A nanobody against a helical face of a ChbG/HpnK family deacetylase

The surface that this nanobody covers on its target, a ChbG/HpnK family deacetylase from Bacillota, consists of one face of a helix and a neighbouring loop with a short helical turn. Leucine and phenylalanine side chains lie here among acidic and other polar residues. All structures and outcomes described below are computed, and none comes from an experiment.

The target sequence is: MVETKLIIRADDLGYSDAVNIGIERSVHKGIINNVGVMVNMPTTLDGLSMIRDTKVCLGLHVVISSGRPLLNPKFIPSIVDDDGAFLSSADYRKAPNDFVNLDEVILEIEAQYQKFIELVGRKPDYFEGHAVVSDNFFKGLLVVAKCHQLNLLQVTLNSGRPSLLFKGHSLHVFMEGMNKDYNPYQTVLLNR

The starting nanobody sequence is: EVQLVESGGGLVQAGGSLRLSCAASGRTSDILAMGWFRQAPGKERTFVARIILSGGSTYYADSVKGRFTISRDNAKNTVYLQMNSLKPEDTAIYYCAAPARGVTPGSGEYWGQGTQVTVSS

Here is the predicted structure of the unmutated complex.
């Protein structure tokens, strides 16, 4: 008999005080069992402290499209603007070609991995990336996750249907709690 | 721990050349890239050049393109900055910097102490 397990996730811990409070409440009420942590944001440590006494899985939510990089921007020019902040999701999407330099994005992903360990005190339970249109970002996530023997949980859209790559298999993703302005939940059915 | 030590600075006439070295020691397997920054008198520190150690990819500030070349010797854990056609505006303290795997709390990069380059007109 195949048993289906439910992963109920909130992304973006560290995004803001409001997001942190919402995640804290959802974790303590047992609604969610996985939290993606953004490590480049000012409120991340506060958010982590709010859920420190819980047994949720914590993933690294790698971001290259919001806030500032952890590395000096001059080491990673392909993913930052002239002010040294990350390029926007729109910048990646509208480009005719993937301008992301693979070596540069690997440097920043590794820095975010190390920052997670600094803030949390242990390796993330899984790896994921904030949705960005770039093959080289995805390759960079795979390289760093593999280097550290971690699973990559990456949600993509194929023909408008969300899917997750897990151990080389494409899985359907069910999105719950939809608010088109903000959605802290993702539900993933892990069959088999 | 990682330590970065610069050398090769000095006084040179305009149009001359110098070669800077940055030797890394300690946990050098944690070093992912190395670069050079400089600080002119009374000004903020600015980027010069960097090299990614695994692939050898280089990136230069516009003000030094074509005149400066960054290179590496991974066996010696050393990065070089070859500075040609030097101008008085290149006068600065040159700092080596490195982002590294396994950086301790509060730091994303290691910095050297700097080496003085003076270009006389």
């Amino acid at each position: 008999m195949v048993e289906t397990k439910l992963i109920i996730r909130a992304d973006d811990l560290g995004y803001s005080d409001a997001v942190n409070i919402g995640i804290e409440r959802s974790v303590h009420k047992g609604i969610i069992n996985n939290v993606g942590v953004m490590v480049n944001m000012p409120t991340t440590l506060d958010g982590l402290s709010m859920i420190r006494d819980t047994k949720v899985c914590l993933g690294l939510h790698v971001v290259i499209s919001s806030g500032r990089p952890l590395l000096n921007p001059k080491f990673i020019p392909s993913i930052v603007d002239d002010d040294g902040a990350f390029l926007s999701s729109a910048d990646y999407r509208k480009a005719p070609n993937d301008f992301v330099n693979l070596d540069e994005v690997i440097l920043e992903i590794e820095a975010q991995y190390q920052k997670f360990i600094e803030l949390v005190g242990r390796k993330p339970d899984y790896f994921e990336g904030h949705a960005v249109v770039s093959d080289n970002f995805f390759k960079g996530l795979l390289v760093v996750a593999k280097c550290h023997q971690l699973n990559l949980l990456q949600v993509t859209l194929n023909s408008g249907r969300p899917s997750l790559l897990f151990k080389g298999h494409s899985l359907h993703v069910f999105m719950e709690g939809m608010n088109k302005d903000y959605n802290p939940y993702q539900t993933v059915l892990l069959n088999r | 721990e990682v330590q970065l030590v610069e050398s090769g600075g000095g006084l040179v006439q305009a149009g001359g050349s110098l070669r800077l070295s940055c030797a890394a020691s300690g946990r050098t397997s944690d070093i992912l890239a190395m670069g050079w920054f400089r600080q002119a008198p009374g000004k903020e520190r600015t980027f010069v050049a960097r090299i990614i150690l695994s692939g050898g990819s280089t990136y230069y500030a516009d003000s030094v393109k074509g005149r400066f070349t960054i290179s590496r010797d991974n066996a010696k854990n050393t990065v070089y900055l070859q500075m040609n056609s030097l101008k008085p505006e290149d006068t600065a303290i040159y700092y080596c910097a490195a982002p590294a795997r396994g950086v301790t709390p509060g730091s994303g990069e290691y910095w050297g102490q700097g080496t003085q380059v003076t270009v006389s007109s």

Residues are numbered sequentially along each chain, without an antibody scheme. In the starting model, the binder's Ala33, Phe37, Arg50 and Pro99 gather around target Phe75, while its Leu32 and Ile52 rest against target Leu107 on the helix. Each variant is made from the best design so far and compared with it.

Introducing Glu109Leu in CDR3 is predicted to raise binding to the target. The glutamate lies against target Asn72 and hydrogen-bonds to its backbone, whereas the leucine meets target Phe75. Nonpolar contact with this ring may be worth more than the lost hydrogen bond, and the replacement is kept.

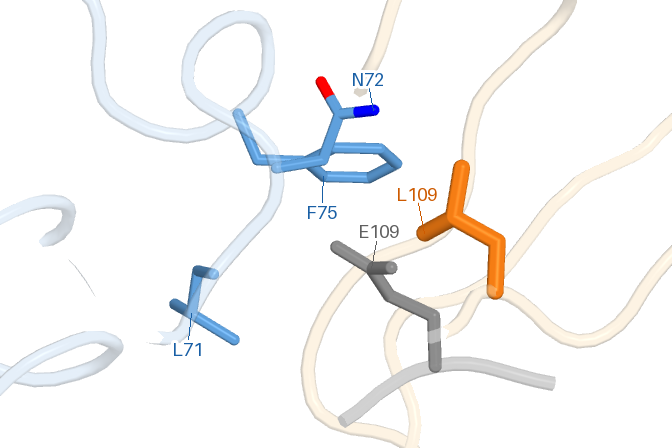
Glu109Leu is shown with the old side chain in gray, the new one in orange, and target Leu71, Asn72 and Phe75 in blue. In every panel, a dashed line is a polar contact in that particular model; the description keeps to bonds found in a majority of the models.

Ser107Asp in CDR3 gives a binder likely on par with the best design so far. The serine only grazes target Leu70, Leu71 and Asn72, and the aspartate only Asn72, so neither appears to contribute much. Binder Ala33 loses contact with target Leu107 at no evident cost. The replacement is not retained.

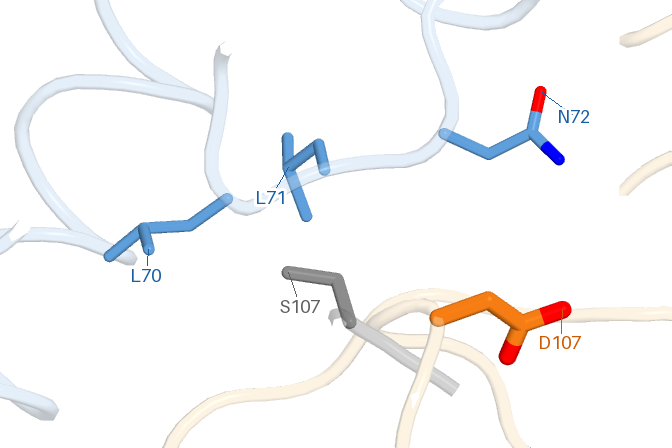
Ser107Asp is shown beside target Leu70, Leu71 and Asn72.

Set against the best design so far, the Pro99Leu variant is predicted to bind more weakly. This CDR3 position exchanges contact with target Phe75 for contact with target Leu71. The exchange may be unfavourable, or the loop may miss the rigidity of proline. The variant is set aside.

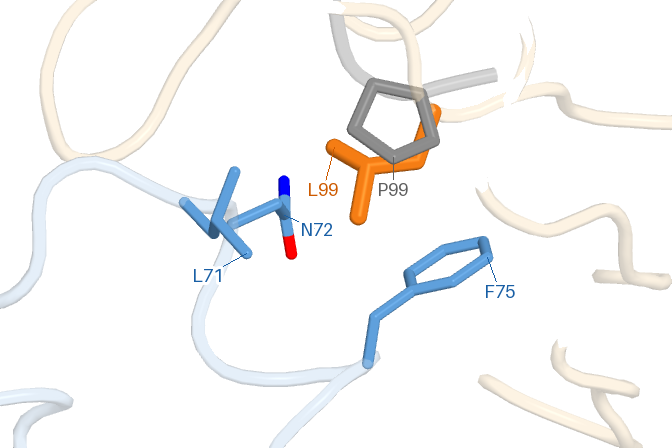
Pro99Leu is shown with target Leu71, Asn72 and Phe75.

Following Pro99His and Ser107Val together in CDR3, the modelled complex shows improved binding. Where proline touches target Phe75, histidine reaches target Leu71, Leu107, Glu110 and Ala111 and hydrogen-bonds to the Leu107 backbone. Valine replaces the glancing contacts of serine with packing against target Leu70, Ala111, Gln114 and Lys115. The binder repositions, gaining a hydrogen bond from its Ala100 backbone to target Gln114 and losing a salt bridge from its Arg101 to target Glu110. Fuller coverage of the helix plausibly explains the gain, although neither replacement can be credited alone. Both are carried forward.

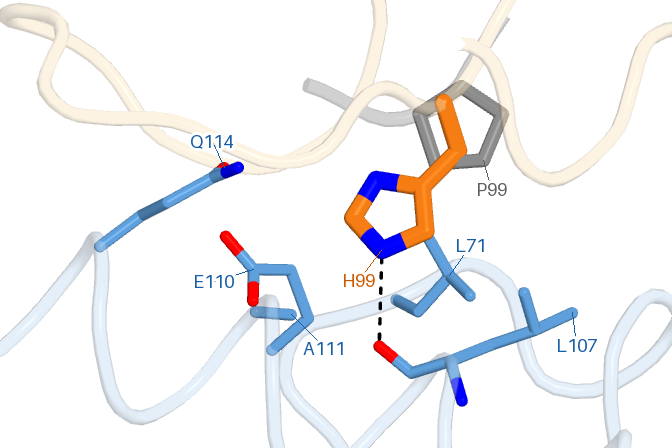
Pro99His is shown with target Leu71, Leu107, Glu110, Ala111 and Gln114, the old binder being laid onto the new pose.

Introducing Tyr59Arg in CDR2 is expected to lower binding sharply. The tyrosine lies against target Lys74 and Pro77, and the arginine keeps only Pro77. The binder shifts, and its Leu32, Phe37 and Phe47 part from target Glu110, Asn72 and Phe75, respectively. An aromatic ring probably suits this site better than a flexible positive side chain near a lysine. Tyrosine stays.

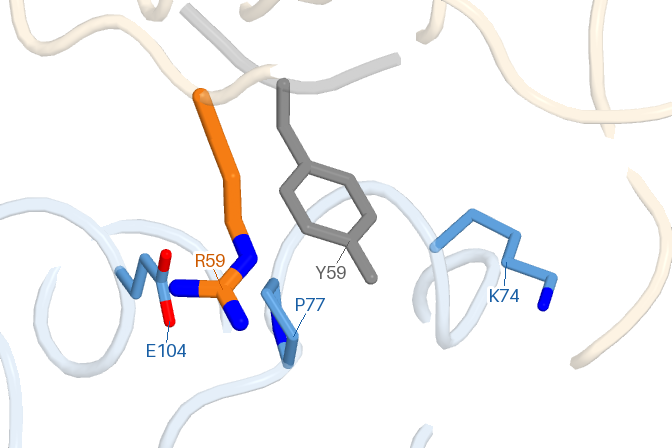
Tyr59Arg is shown with target Lys74, Pro77 and Glu104.

Leu32Ile in CDR1 likely makes a far poorer binder than the best design so far. Leucine fits against target Leu107 and Glu110, but with isoleucine the nanobody cannot be placed reliably on the target. Since the two are isomers, shape is the probable cause, with branching next to the backbone disturbing either the contact or the loop. Leucine is retained.

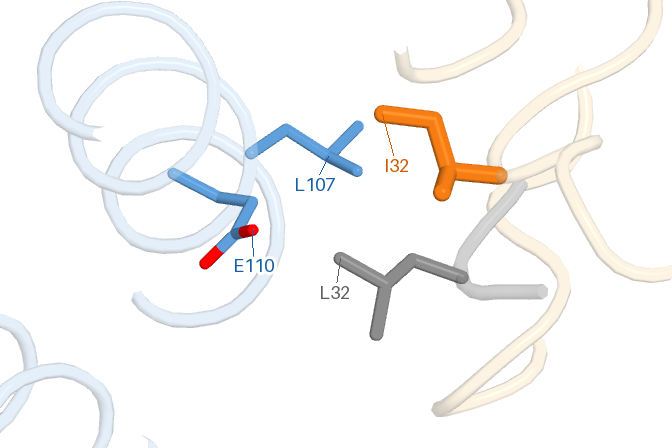
Leu32Ile is shown with target Leu107 and Glu110.

Compared with the best design so far, the Arg101Asn variant is computed to bind much more weakly. This CDR3 arginine extends along target Glu110, Cys147 and His148, while the shorter asparagine hydrogen-bonds to Glu110 and touches target Gln114. The binder moves, and among other changes its His99 loses the hydrogen bond to target Leu107 and its Tyr59 leaves target Lys74. The penalty may stem from this wider rearrangement, and the variant is dropped.

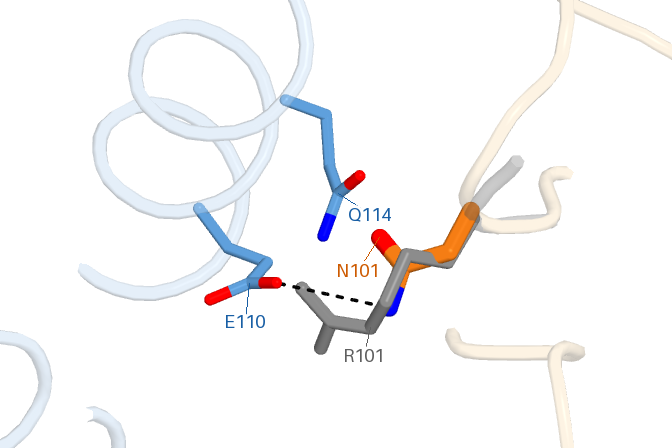
Arg101Asn is shown with target Glu110 and Gln114, the old binder being laid onto the new pose.

Following Leu32Val, predicted binding is severely impaired. The leucine's contacts with target Leu107 and Glu110 give way to a model with no dependable binding arrangement. Valine is shorter and shares the β-branching of isoleucine, which supports the inference that this CDR1 position needs the shape of leucine. Leucine again stays.

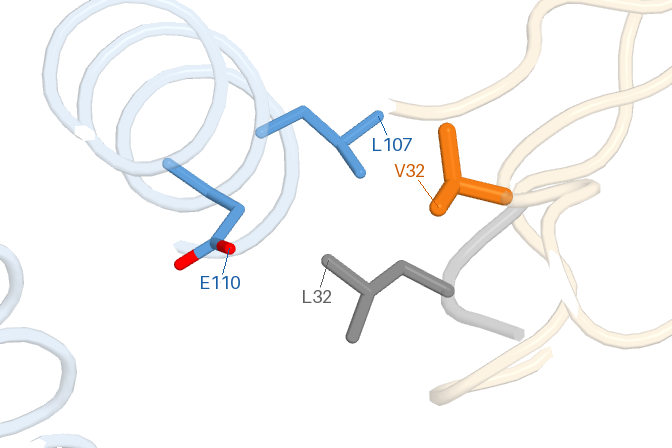
Leu32Val is shown with target Leu107 and Glu110.

Introducing Arg50Phe in CDR2 is predicted to lower binding greatly. The arginine lies against target Phe75, hydrogen-bonds to its backbone and forms a salt bridge with target Glu104, linking both parts of the site. Phenylalanine can supply neither polar interaction, which may be why its complex is left uncertain. The variant is discarded.

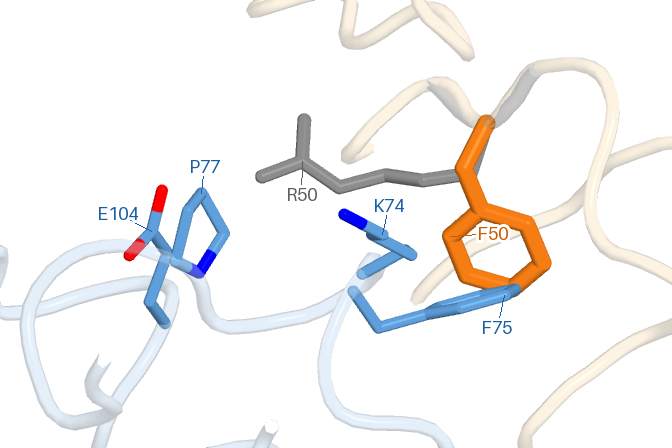
The Arg50Phe variant is laid onto the earlier design's pose, with target Lys74, Phe75, Pro77 and Glu104.

Arg50Ile likely gives a much poorer binder than the best design so far. Again no trustworthy placement emerges. An aliphatic side chain seems no more able than an aromatic one to stand in for the polar bonds to target Phe75 and Glu104, and arginine remains.

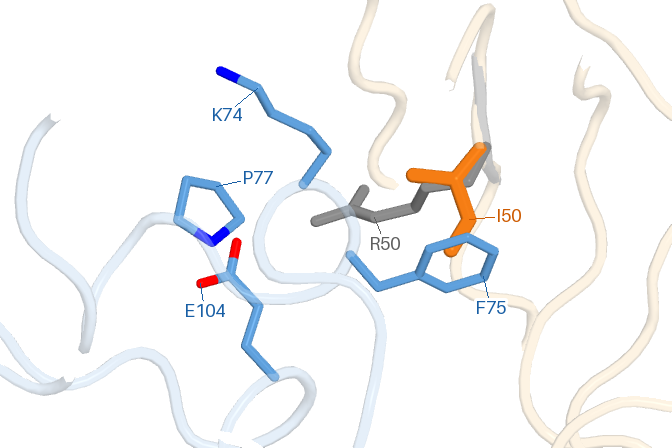
The Arg50Ile variant is laid onto the earlier design's pose, with target Lys74, Phe75, Pro77 and Glu104.

Relative to the best design so far, the Pro105Gly variant is predicted to bind more tightly. This CDR3 proline has no persistent contact, and glycine merely brushes target Gln114, Ile117 and Glu118. The larger changes lie elsewhere as the binder resettles: its His99 meets target Phe75 and hydrogen-bonds to the backbone of target Asn72, and its Ser57 reaches target Asp103. Binder Phe37, Phe47 and Tyr59 give up some contact. A more flexible loop may permit this new fit, and the replacement is kept.

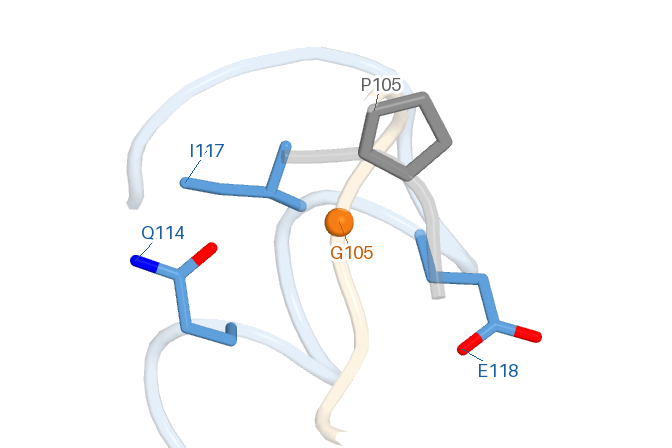
Pro105Gly is shown with target Gln114, Ile117 and Glu118.

Following Gly106Val in CDR3, the modelled complex shows essentially unchanged binding. A hydrogen bond between the backbones of the glycine and target Gln114 gives way to valine contact with target Glu118. Binder Leu109 gains contact with target Asn72 and Phe75, while binder Ala33 leaves target Leu107. These changes appear to cancel, and glycine is retained.

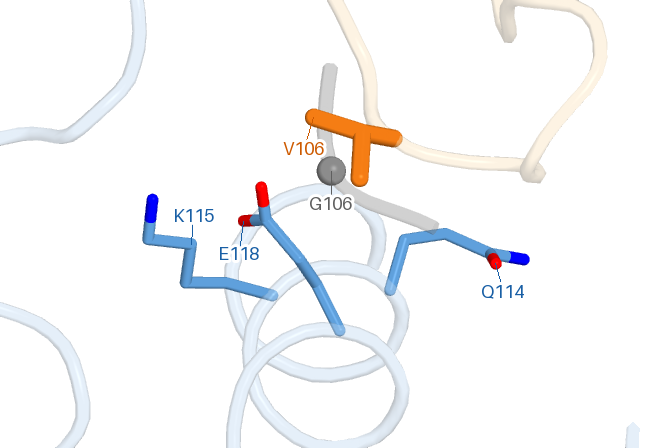
Gly106Val is shown with target Gln114, Lys115 and Glu118.

Introducing Arg50Lys is expected to lower binding steeply. Lysine reproduces the arginine's interactions with target Phe75 and Glu104, so these do not explain the result. The binder shifts, however, and its Ile52, Ser57 and Tyr59 separate from target Glu104, Asp103 and Pro77, respectively. The longer reach and flat guanidinium group of arginine may hold CDR2 in place as none of the substitutes can. Arginine stays.

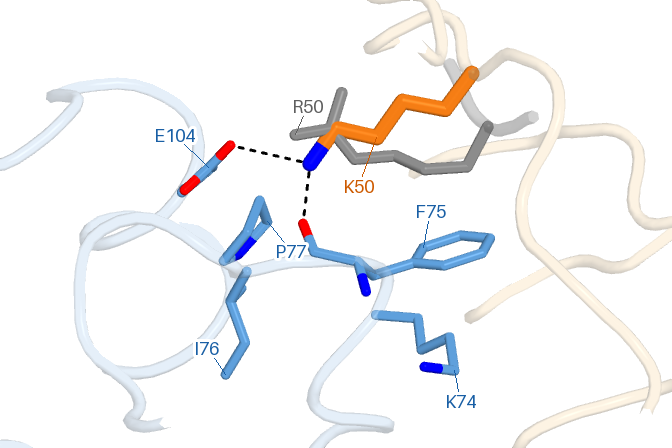
Arg50Lys is shown with target Lys74, Phe75, Ile76, Pro77 and Glu104.

Leu53Ile in CDR2 likely leaves the binder level with the best design so far. Neither side chain makes lasting contact with the target, which is consistent with the neutral result. The replacement is not adopted.

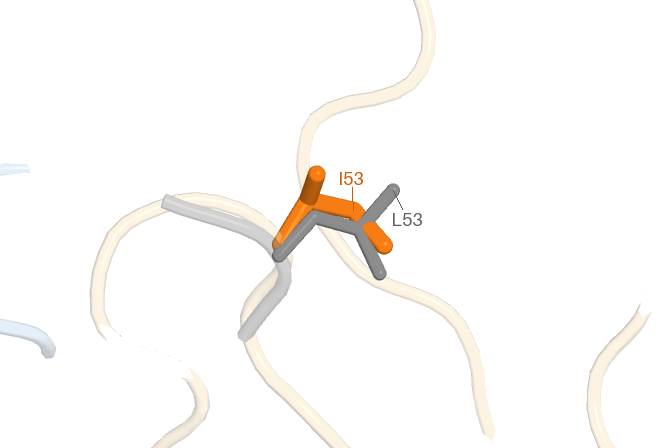
Leu53Ile is shown, with no target residue near enough to draw.

Against the best design so far, the Gly56Ile variant is computed to bind about equally well. The CDR2 glycine skims target Asp103, and isoleucine finds no stable partner, so the added bulk presumably lies outside the interface. Glycine is kept.

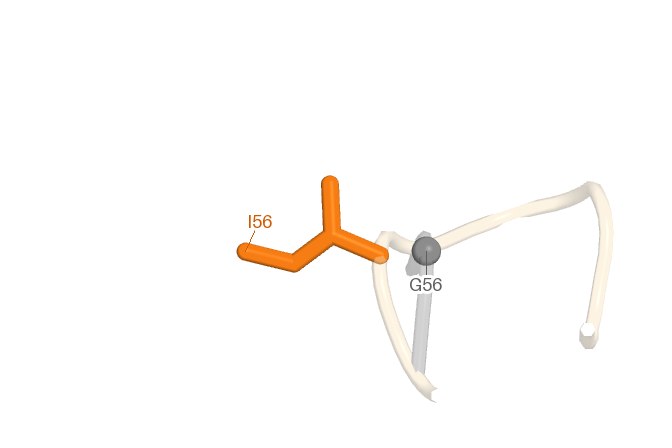
Gly56Ile is shown, with no target residue close enough to appear.

Following Arg101Ser in CDR3, predicted binding is about the same. Serine preserves contact with target Gln114 but gives up the salt bridge that arginine forms with target Glu110 in this design, suggesting that the bridge is dispensable. The contacts do not readily explain the contrast with asparagine, which is assessed in a design that still has Pro105. The replacement is not carried forward.

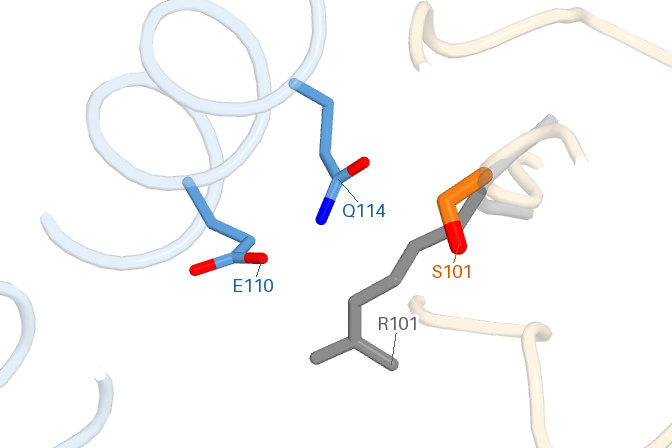
Arg101Ser is shown with target Glu110 and Gln114.

The best design overall combines Pro99His, Pro105Gly, Ser107Val and Glu109Leu, all in CDR3. It is predicted to bind far better than the starting nanobody, and its interface is modelled with confidence.

Its sequence is: EVQLVESGGGLVQAGGSLRLSCAASGRTSDILAMGWFRQAPGKERTFVARIILSGGSTYYADSVKGRFTISRDNAKNTVYLQMNSLKPEDTAIYYCAAHARGVTGGVGLYWGQGTQVTVSS

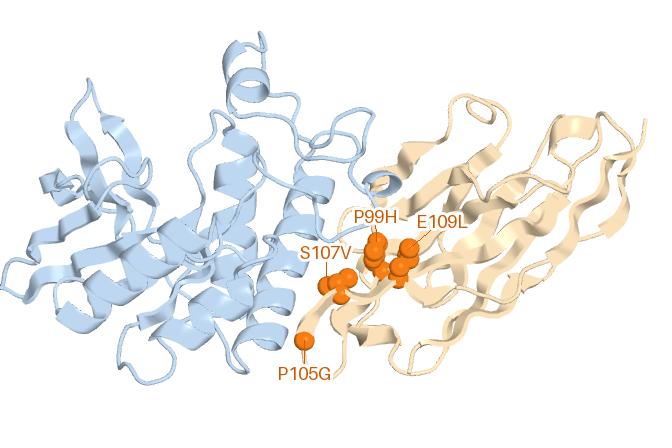
The whole final complex is shown with the target in pale blue, the binder in pale orange, and side chains that differ from the start as orange spheres.

The predictions favour a binder that covers target Phe75 and Leu107 with nonpolar surface and anchors that coverage with polar bonds. In CDR1 and CDR2, this means leucine at 32 against the helix, arginine at 50 spanning target Phe75 and Glu104, and tyrosine at 59 on target Pro77. In CDR3, they favour histidine at 99 together with valine at 107, which between them reach target Leu71, Phe75, Ala111 and Gln114, along with flexible glycine at 105 and leucine over glutamate at 109. Binder positions 53, 56 and 106 accept the replacements tried without benefit, and 101 tolerates serine in the final design, although asparagine fares badly in an earlier one. The predictions argue against β-branched residues at 32, arginine at 59, leucine at 99, and either hydrophobic residues or lysine at 50. At positions 32 and 50, a similar chemistry is not enough, and the target appears to require a particular side-chain shape as well.